The target was a bacterial polyketide cyclase.

Target sequence: MWTTAETATTPLPRDRVWEAVRDLHTGALTYSGADGFELHGPFAVGTELTVTPEGQESIRSTIAVLEPGRTYADVTEFGDVRLTFRYDLEDGPGDDTAGEPAGTVVRYSLTIDGPGADAVGPELGPQISADFPESLAALLAESERRAGRSRLDA

Starting binder sequence: SEEEAEEILEELFNFLLSRFKNGSVEALKKVFKALEKYVEGKDPEYKKAFEKLKKKAEEKGFFFFF

Here is the predicted structure of the unmutated complex.
């Protein structure tokens, strides 16, 4: 098994971040730098989706974990190599001295496992996950822009 | 079967190569190194499939550099 993770924070409430994660993976949300997603059924464990990274061929994936407000994961398999892409959302500590609400800590991770993982994980896992800092930052920036638009329209 | 191994290796090759921002000779070497390690512990049909994949890529590489 080989794994890596990227962590970032945002002042947004966890449910707002979850809405962005959900809307990205259902295809409802698109933005510059995001992968394309097409969901082939309900937003539920076991549903297949097509992932189209920018400038790349499409791959098929399956929703493996879905805990609303907390965790989303999908799995892609190539023979006996399994890749799990996972988001974990937690409430941040907040800043009571400034009267600010708790933000969100977001963890985006890749796990490579299965019988073929030892050959593939160490060699290519770093390359597969190389854009995680930028991808996570882009998701959070878009989430914050959406929240700002909602306030202005109120 | 060798046909199943070919399909798996082609899918893995295309996915792995797509994760490099450019299709340099260096990227291709890294992908083949990983695939070579992957097939070492597999049935002999995987080795045959890997050699076919290498040949296809070498043919494409020659055309792209002339």
């Amino acid at each position: 098994m080989w794994t890596t993770a990227e962590t970032a924070t945002t002042p947004l409430p966890r449910d707002r971040v979850w809405e962005a994660v959900r809307d990205l993976h259902t295809g409802a949300l698109t933005y510059s730098g995001a992968d394309g997603f097409e969901l082939h059924g309900p937003f539920a464990v076991g549903t297949e989706l097509t992932v189209t990274p920018e400038g790349q061929e499409s791959i098929r994936s399956t929703i493996a974990v879905l805990e609303p407000g907390r965790t989303y994961a999908d799995v892609t398999e190539f023979g006996d190599v399994r890749l799990t892409f996972r988001y974990d959302l937690e409430d941040g500590p907040g800043d009571d001295t400034a009267g600010e609400p708790a933000g969100t800590v977001v963890r985006y991770s890749l796990t490579i496992d299965g019988p073929g993982a030892d050959a593939v994980g160490p060699e290519l896992g770093p390359q597969i996950s190389a854009d995680f800092p930028e991808s996570l930052a882009a998701l959070l920036a878009e989430s914050e822009r959406r929240a700002g638009r909602s306030r202005l329209d109120a | 079967s060798e046909e199943e191994a070919e399909e798996i290796l082609e899918e893995l090759f295309n996915f792995l190569l797509s994760r490099f921002k450019n299709g340099s000779v260096e990227a291709l070497k890294k992908v083949f190194k990983a695939l070579e390690k992957y097939v070492e512990g597999k049935d002999p049909e995987y080795k045959k499939a890997f050699e076919k994949l290498k040949k296809k890529a070498e043919e494409k590489g020659f055309f792209f550099f002339f």

Every structure described here, and every gain, loss or lack of change in binding, was computed rather than measured.

## Variant 1: positions 19, 20 and 37

R19Y+F20Q+K37R left predicted binding essentially unchanged. Binder Arg19 had formed a salt bridge with target Asp131 and a hydrogen bond to the backbone of target Ile128, whereas tyrosine only lay against Ile128. Gln20 gave up most of the phenylalanine's contact, while Arg37 preserved the salt bridge to target Glu123. The starting design remained the parent sequence.

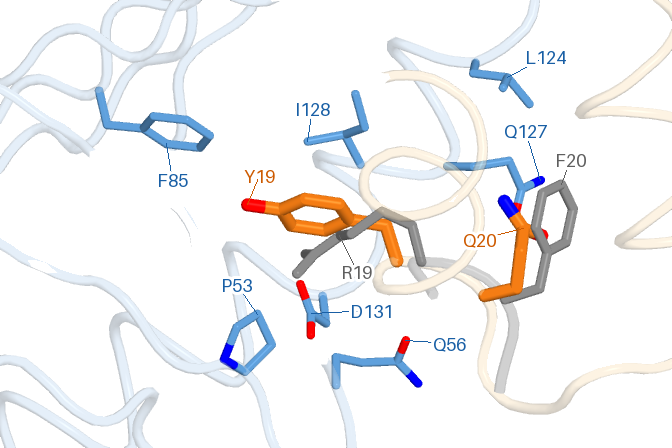
R19Y and F20Q near target Gln127, Ile128 and Asp131, with old side chains in gray, new ones in orange and target residues in blue. Dashes in these pictures mark polar contacts in a single prediction; the text counts only contacts that most of the models share.

## Variant 2: position 20

With F20Y, predicted binding was again about the same. The binder's tyrosine rested on target Leu124 and Gln127, as phenylalanine had. A backbone hydrogen bond with target Gln56 appeared, but binder Phe15 lost contact with target Ile128, perhaps offsetting it. The substitution was not kept.

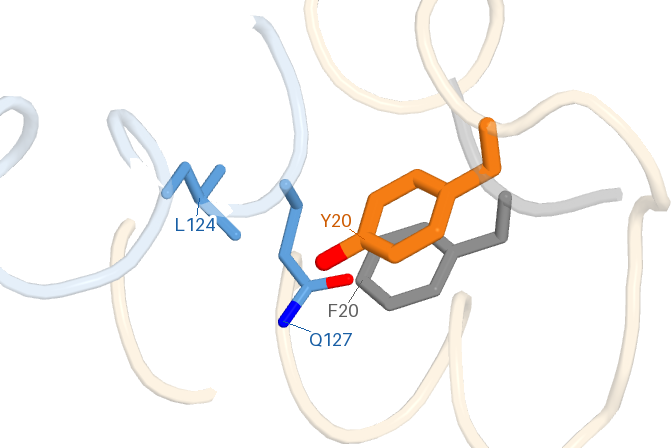
F20Y beside target Leu124 and Gln127.

## Variant 3: positions 15, 19, 38 and 42

F15R+R19Y+Y38L+K42E reduced predicted binding and was discarded. No reliable complex could be modelled. Binder Phe15 had sat among target Ile59, Phe78, Leu83 and Ile128, a nonpolar setting ill suited to arginine, and Glu42 put a like charge where lysine had paired with target Asp80. Either may have contributed.

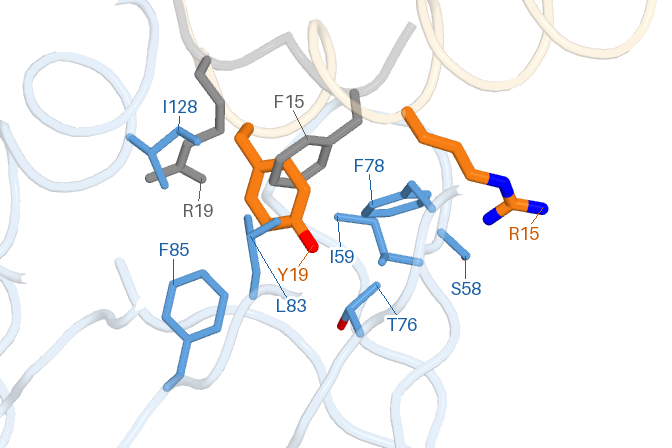
F15R and R19Y with target Ile59, Phe78, Leu83 and Ile128.

## Variant 4: positions 19, 20, 38 and 41

Predicted binding improved with R19K+F20N+Y38I+G41E, which became the parent sequence. The binder shifted on the target. Its Lys19 kept the salt bridge to target Asp131, and Asn20 replaced aromatic packing with a hydrogen bond to target Gln127. Ile38 left target Asp80 and Val81 for the nonpolar Val120 and Leu124, while Glu41 only grazed the surface. No single substitution could be credited.

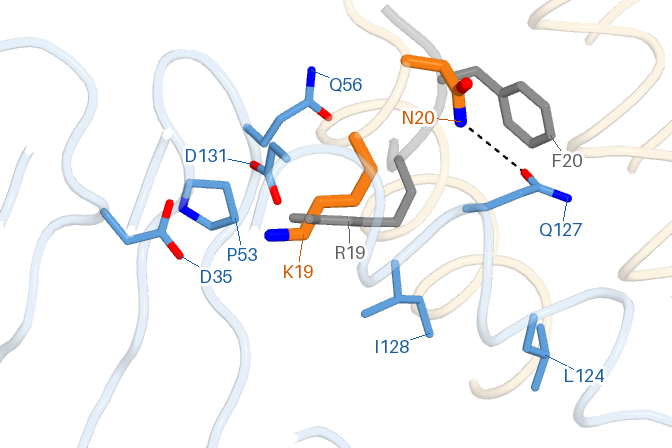
R19K and F20N near target Leu124, Gln127, Ile128 and Asp131.

## Variant 5: positions 12, 15, 18 and 30

L12F+F15V+S18G+K30I greatly reduced predicted binding, and the parent sequence stood. The binder's placement became uncertain. Valine was probably too short to span target Ile59, Phe78 and Ile128 as Phe15 had, and Gly18 may have loosened the binder's first helix, although these effects were not separated from the others.

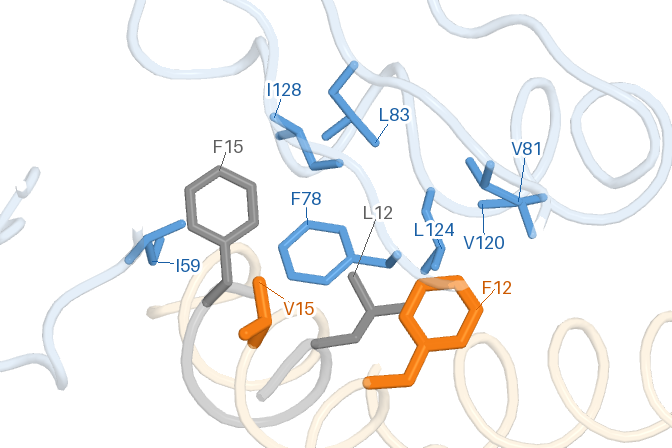
L12F and F15V with target Ile59, Phe78, Leu124 and Ile128.

## Variant 6: position 21

K21P reduced predicted binding and was dropped. Binder Lys21, in a loop, had only brushed target Glu54, and proline made no lasting contact. So small a loss explained little; proline's rigid backbone may instead have disturbed the loop.

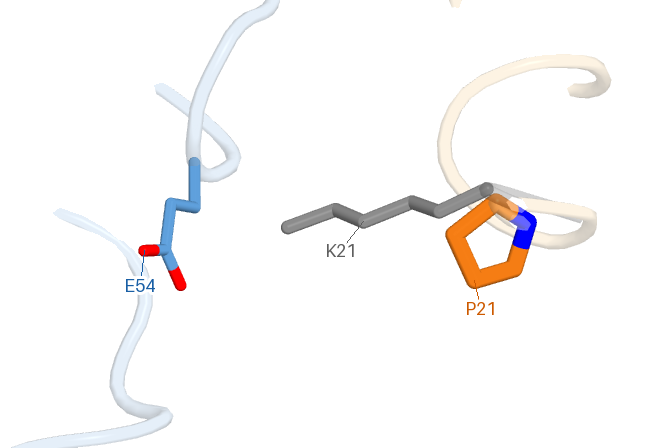
K21P near target Glu54.

## Variant 7: positions 11, 12 and 15

Predicted binding fell sharply with E11A+L12A+F15Y, which was not retained. No dependable binding mode emerged. Binder Glu11, Leu12 and Phe15 had all touched target Phe78. The alanines offered that ring much less surface, and Tyr15 brought a hydroxyl to a nonpolar patch, so the loss may have had several sources.

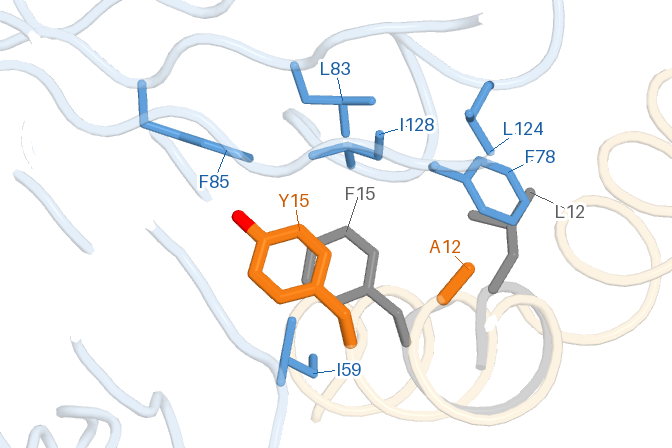
L12A and F15Y with target Ile59, Phe78 and Ile128.

## Variant 8: position 12

L12M greatly reduced predicted binding, leaving the parent sequence in place. Binder Leu12 had lain against target Phe78, and the variant could not be positioned with confidence. Methionine is also nonpolar and similar in size, so the contacts did not explain the result in this background.

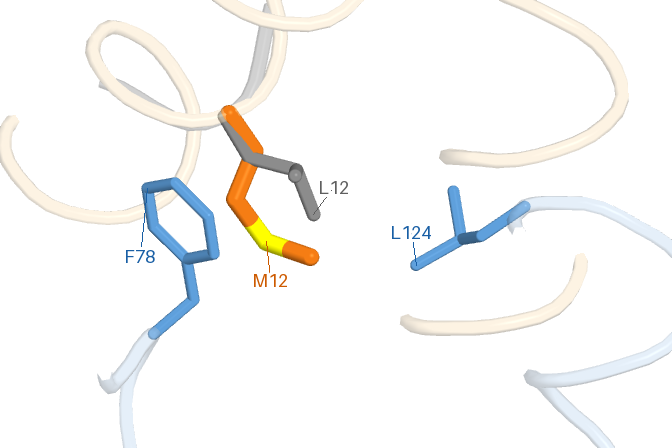
L12M beside target Phe78 and Leu124.

## Variant 9: positions 11, 34 and 37

E11N+A34V+K37S was set aside after a large reduction in predicted binding. The modelled complex was unreliable. Binder Ala34 had sat against target Glu123, where a branched valine may have been crowded. The other substitutions shortened side chains that had reached target Phe78 (from Glu11) and Ala119, Val120 and Glu123 (from Lys37).

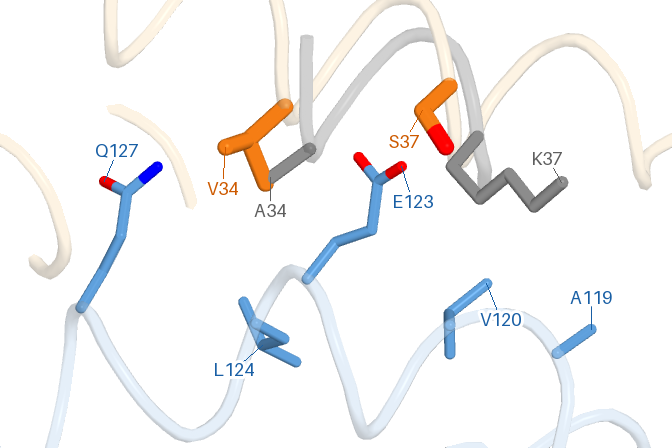
A34V and K37S with target Ala119, Val120 and Glu123.

## Variant 10: position 12

With L12E, predicted binding was greatly reduced, and the substitution was rejected. No trustworthy arrangement of the two chains was found. A carboxylate is costly to strip of water, and the ring of target Phe78, which binder Leu12 had covered, probably offered nothing in return.

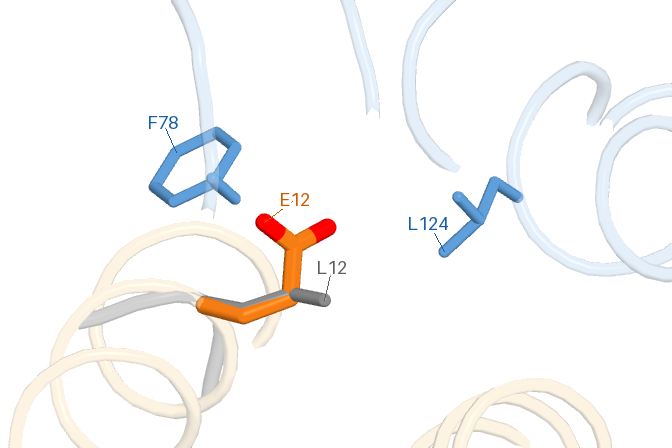
L12E, superimposed on the earlier design's pose, near target Phe78 and Leu124.

## Variant 11: position 38

I38Y improved predicted binding and was carried forward. Binder Ile38 had contacted target Val120 and Leu124; the restored tyrosine lay on target Val81 and hydrogen-bonded to the backbone of target Phe78. Its ring and polar tip apparently suited this boundary between nonpolar side chains and an exposed backbone. The gain in variant 4 may therefore have come despite Y38I.

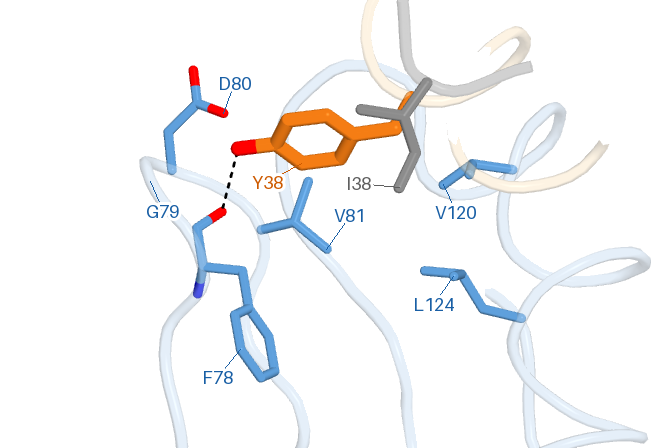
I38Y among target Phe78, Asp80, Val81, Val120 and Leu124.

## Variant 12: positions 16, 31 and 37

Predicted binding improved with L16A+V31I+K37N, giving a new parent sequence. Binder Ala16 kept contact with target Leu124 but not Ile128, the larger Ile31 reached target Leu124 and Gln127, and Asn37 largely withdrew from the interface. Elsewhere, binder Phe15 gained target Pro53 and Leu83, and Lys19 paired with target Asp35, while several other polar contacts disappeared. The redistribution of bulk may have let Phe15 seat more fully.

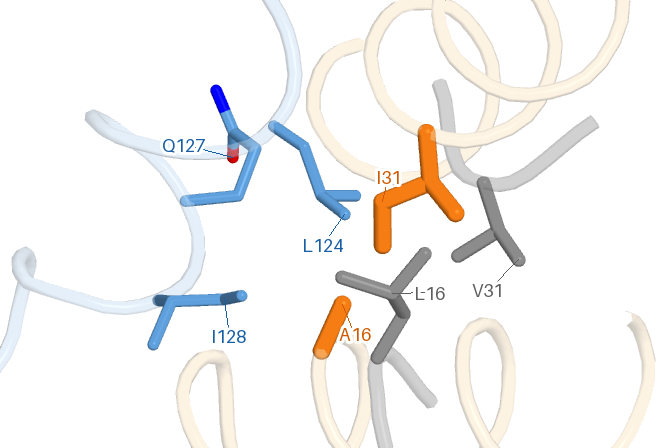
L16A and V31I against target Leu124, Gln127 and Ile128.

## Variant 13: positions 18, 30 and 31

S18D+K30Y+I31L greatly reduced predicted binding and was not adopted. Binder Asp18 stayed on target Gln56 but lost Pro53, and Leu31 lost target Leu124, while Tyr30 touched target Gln127 as lysine had. These losses seemed modest for the outcome; adding a negative charge near target Glu57 may also have been unfavorable.

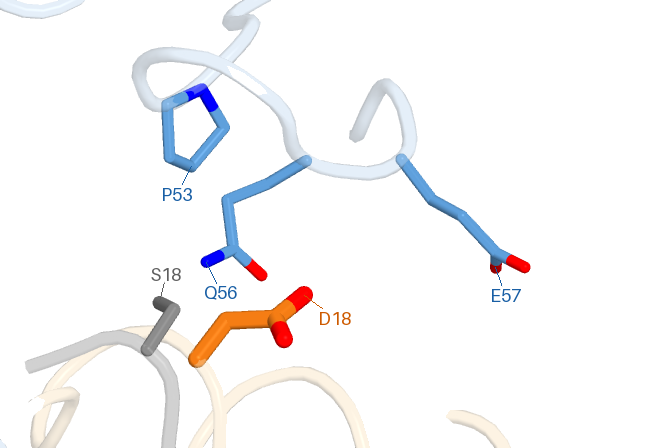
S18D near target Pro53, Gln56 and Glu57.

## Variant 14: position 12

A large reduction in predicted binding followed L12Y, so leucine stayed. The binder had no well-defined position on the target. A rigid aromatic ring may have been too bulky for the space beside target Phe78, consistent with variant 5, which carried phenylalanine here.

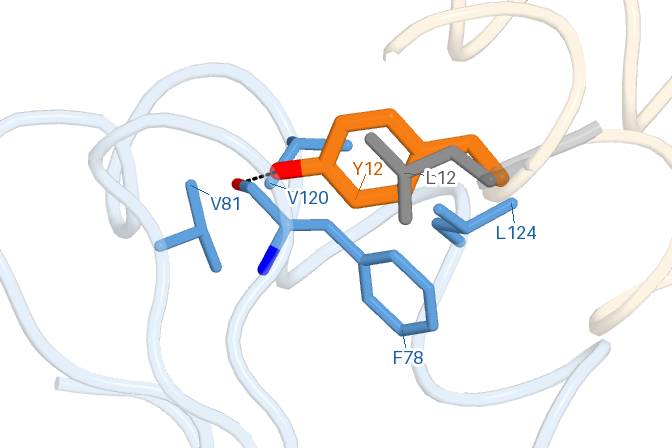
L12Y with target Phe78, Val81, Val120 and Leu124.

## Variant 15: positions 20, 37 and 57

N20K+N37K+A57L reduced predicted binding, and the parent sequence was retained. Binder Asn20 had hydrogen-bonded to the backbone of target Gln127, which Lys20 hardly reached, and Lys30 also lost touch with that residue. Lys37 met target Ala119 and binder Lys21 paired with target Glu134, apparently without compensating. Leu57, in the binder's third helix, stayed off the interface.

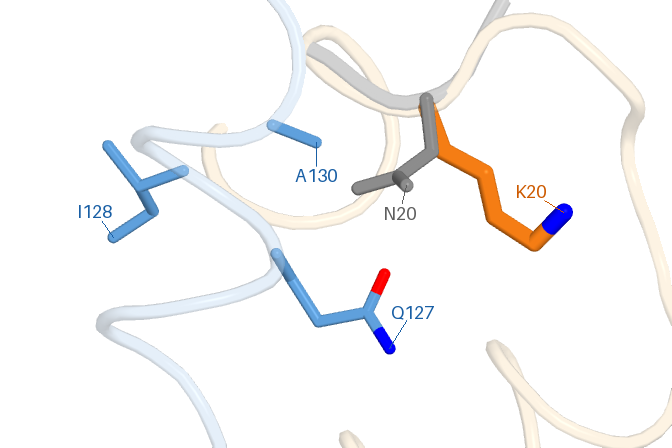
N20K near target Gln127, Ile128 and Ala130.

## Variant 16: position 12

L12M improved predicted binding and entered the parent sequence. The binder's methionine kept leucine's contact with target Phe78 and extended to target Leu124, although binder Ile31 lost its own contact there. The same substitution had been strongly unfavorable in variant 8, before I38Y and L16A+V31I+K37N. Those changes may have made room for the long, flexible side chain, for example by shrinking residue 16 one helical turn away.

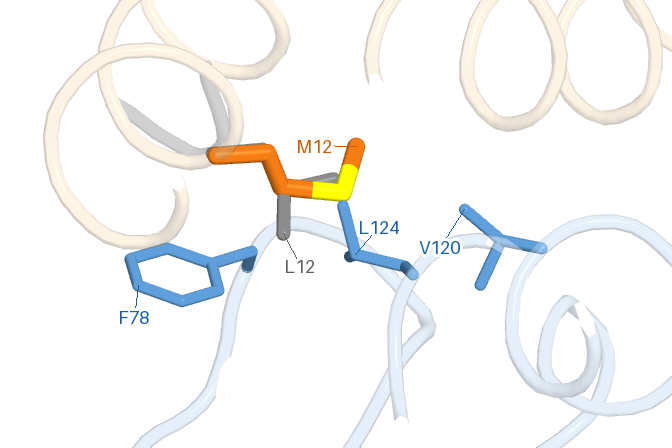
L12M with target Phe78, Val120 and Leu124.

## Variant 17: position 33

Predicted binding was effectively unchanged by K33R, which was not kept. In the binder's second helix, arginine lay against target Glu123 just as lysine had. Both are long and positively charged, and the target seemed not to distinguish them.

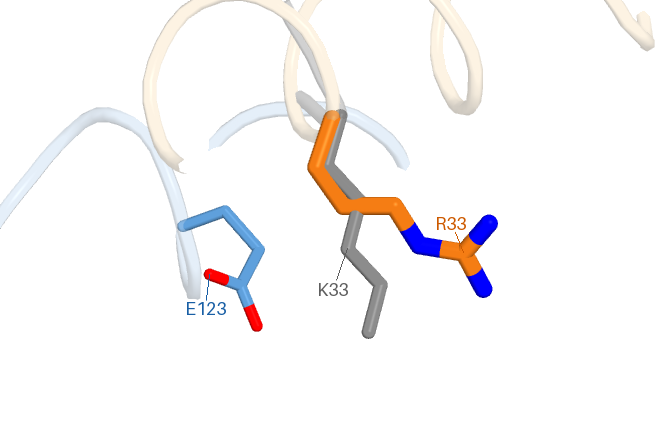
K33R beside target Glu123.

## Variant 18: positions 11, 16 and 38

E11L+A16S+Y38F greatly reduced predicted binding and was discarded. Binder Leu11 and Ser16 still touched target Phe78 and Leu124, respectively. Phe38 remained on target Val81 and Val120 but lost Gly116 and the hydrogen bond that tyrosine had by then formed with target Asp80. Binder Phe15 also lost target Leu83. The missing hydroxyl was a plausible cause, though a polar serine against leucine could have contributed.

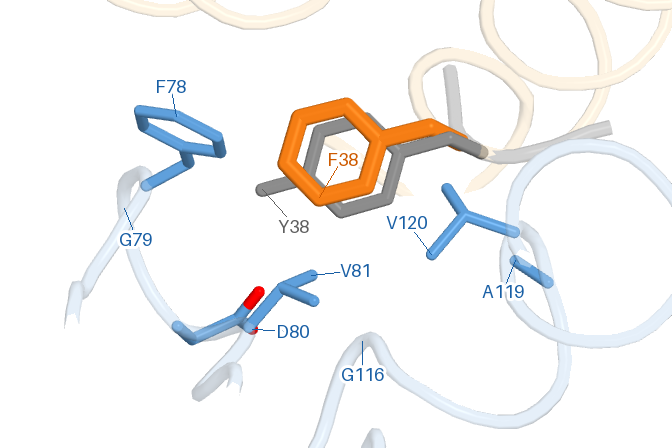
Y38F among target Asp80, Val81, Gly116 and Val120.

## Variant 19: position 21

K21R made no appreciable difference to predicted binding, and lysine was retained. The binder's arginine exchanged a glancing contact with target Glu54 for a hydrogen bond to the backbone of target Gly33. At the edge of the interface, such a bond probably did little more than replace one to water.

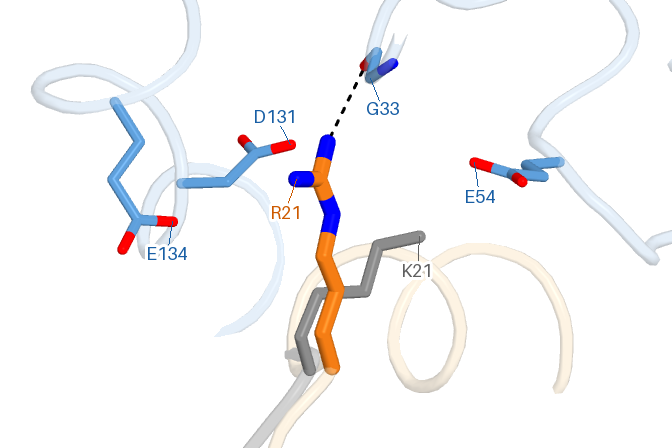
K21R near target Gly33 and Glu54.

## The resulting binder

The best design was variant 16, which differed from the start by L12M+L16A+R19K+F20N+V31I+K37N+G41E. Its predicted binding was greatly improved over the starting design, and its interface was modelled with confidence.

Final binder sequence: SEEEAEEILEEMFNFALSKNKNGSVEALKKIFKALENYVEEKDPEYKKAFEKLKKKAEEKGFFFFF

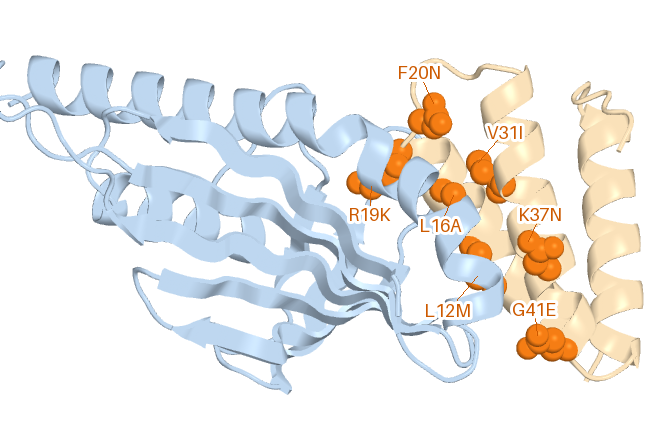
The final complex, with the target in pale blue, the binder in pale orange and side chains that differ from the start as orange spheres.

## What the predictions favored

The predictions favored a nonpolar center supplied by the binder's first helix. Phe15 sat among target Pro53, Ile59, Phe78, Leu83, Phe85 and Ile128, and every variant that replaced it had reduced predicted binding, although none changed it alone. Binder Ile8, Glu11 and Met12 surrounded target Phe78. Position 12 called for an aliphatic side chain: leucine, or methionine in the later background containing Ala16, Ile31 and Tyr38. Alanines at 16 and 34 lay against target Leu124.

Around this center, the preferred design placed polar groups beside specific partners. Binder Tyr38 covered target Val81 and Val120 while hydrogen-bonding to Asp80, and it outperformed isoleucine in a direct comparison. Binder Lys19 and Lys42 paired with target Asp35 and Asp80, respectively, and Asn20, Lys30 and Ile31 met target Gln127. Lysine and arginine served equally at binder positions 21 and 33.

The clearest substitutions to avoid were glutamate or tyrosine at binder position 12 and proline at 21. Replacing Phe15, Ser18 or Ala34, or removing the hydroxyl of Tyr38, was disfavored only in combination with other changes. An added peripheral hydrogen bond did not by itself improve predicted binding, and the value of a side chain in the center depended on the rest of the binder.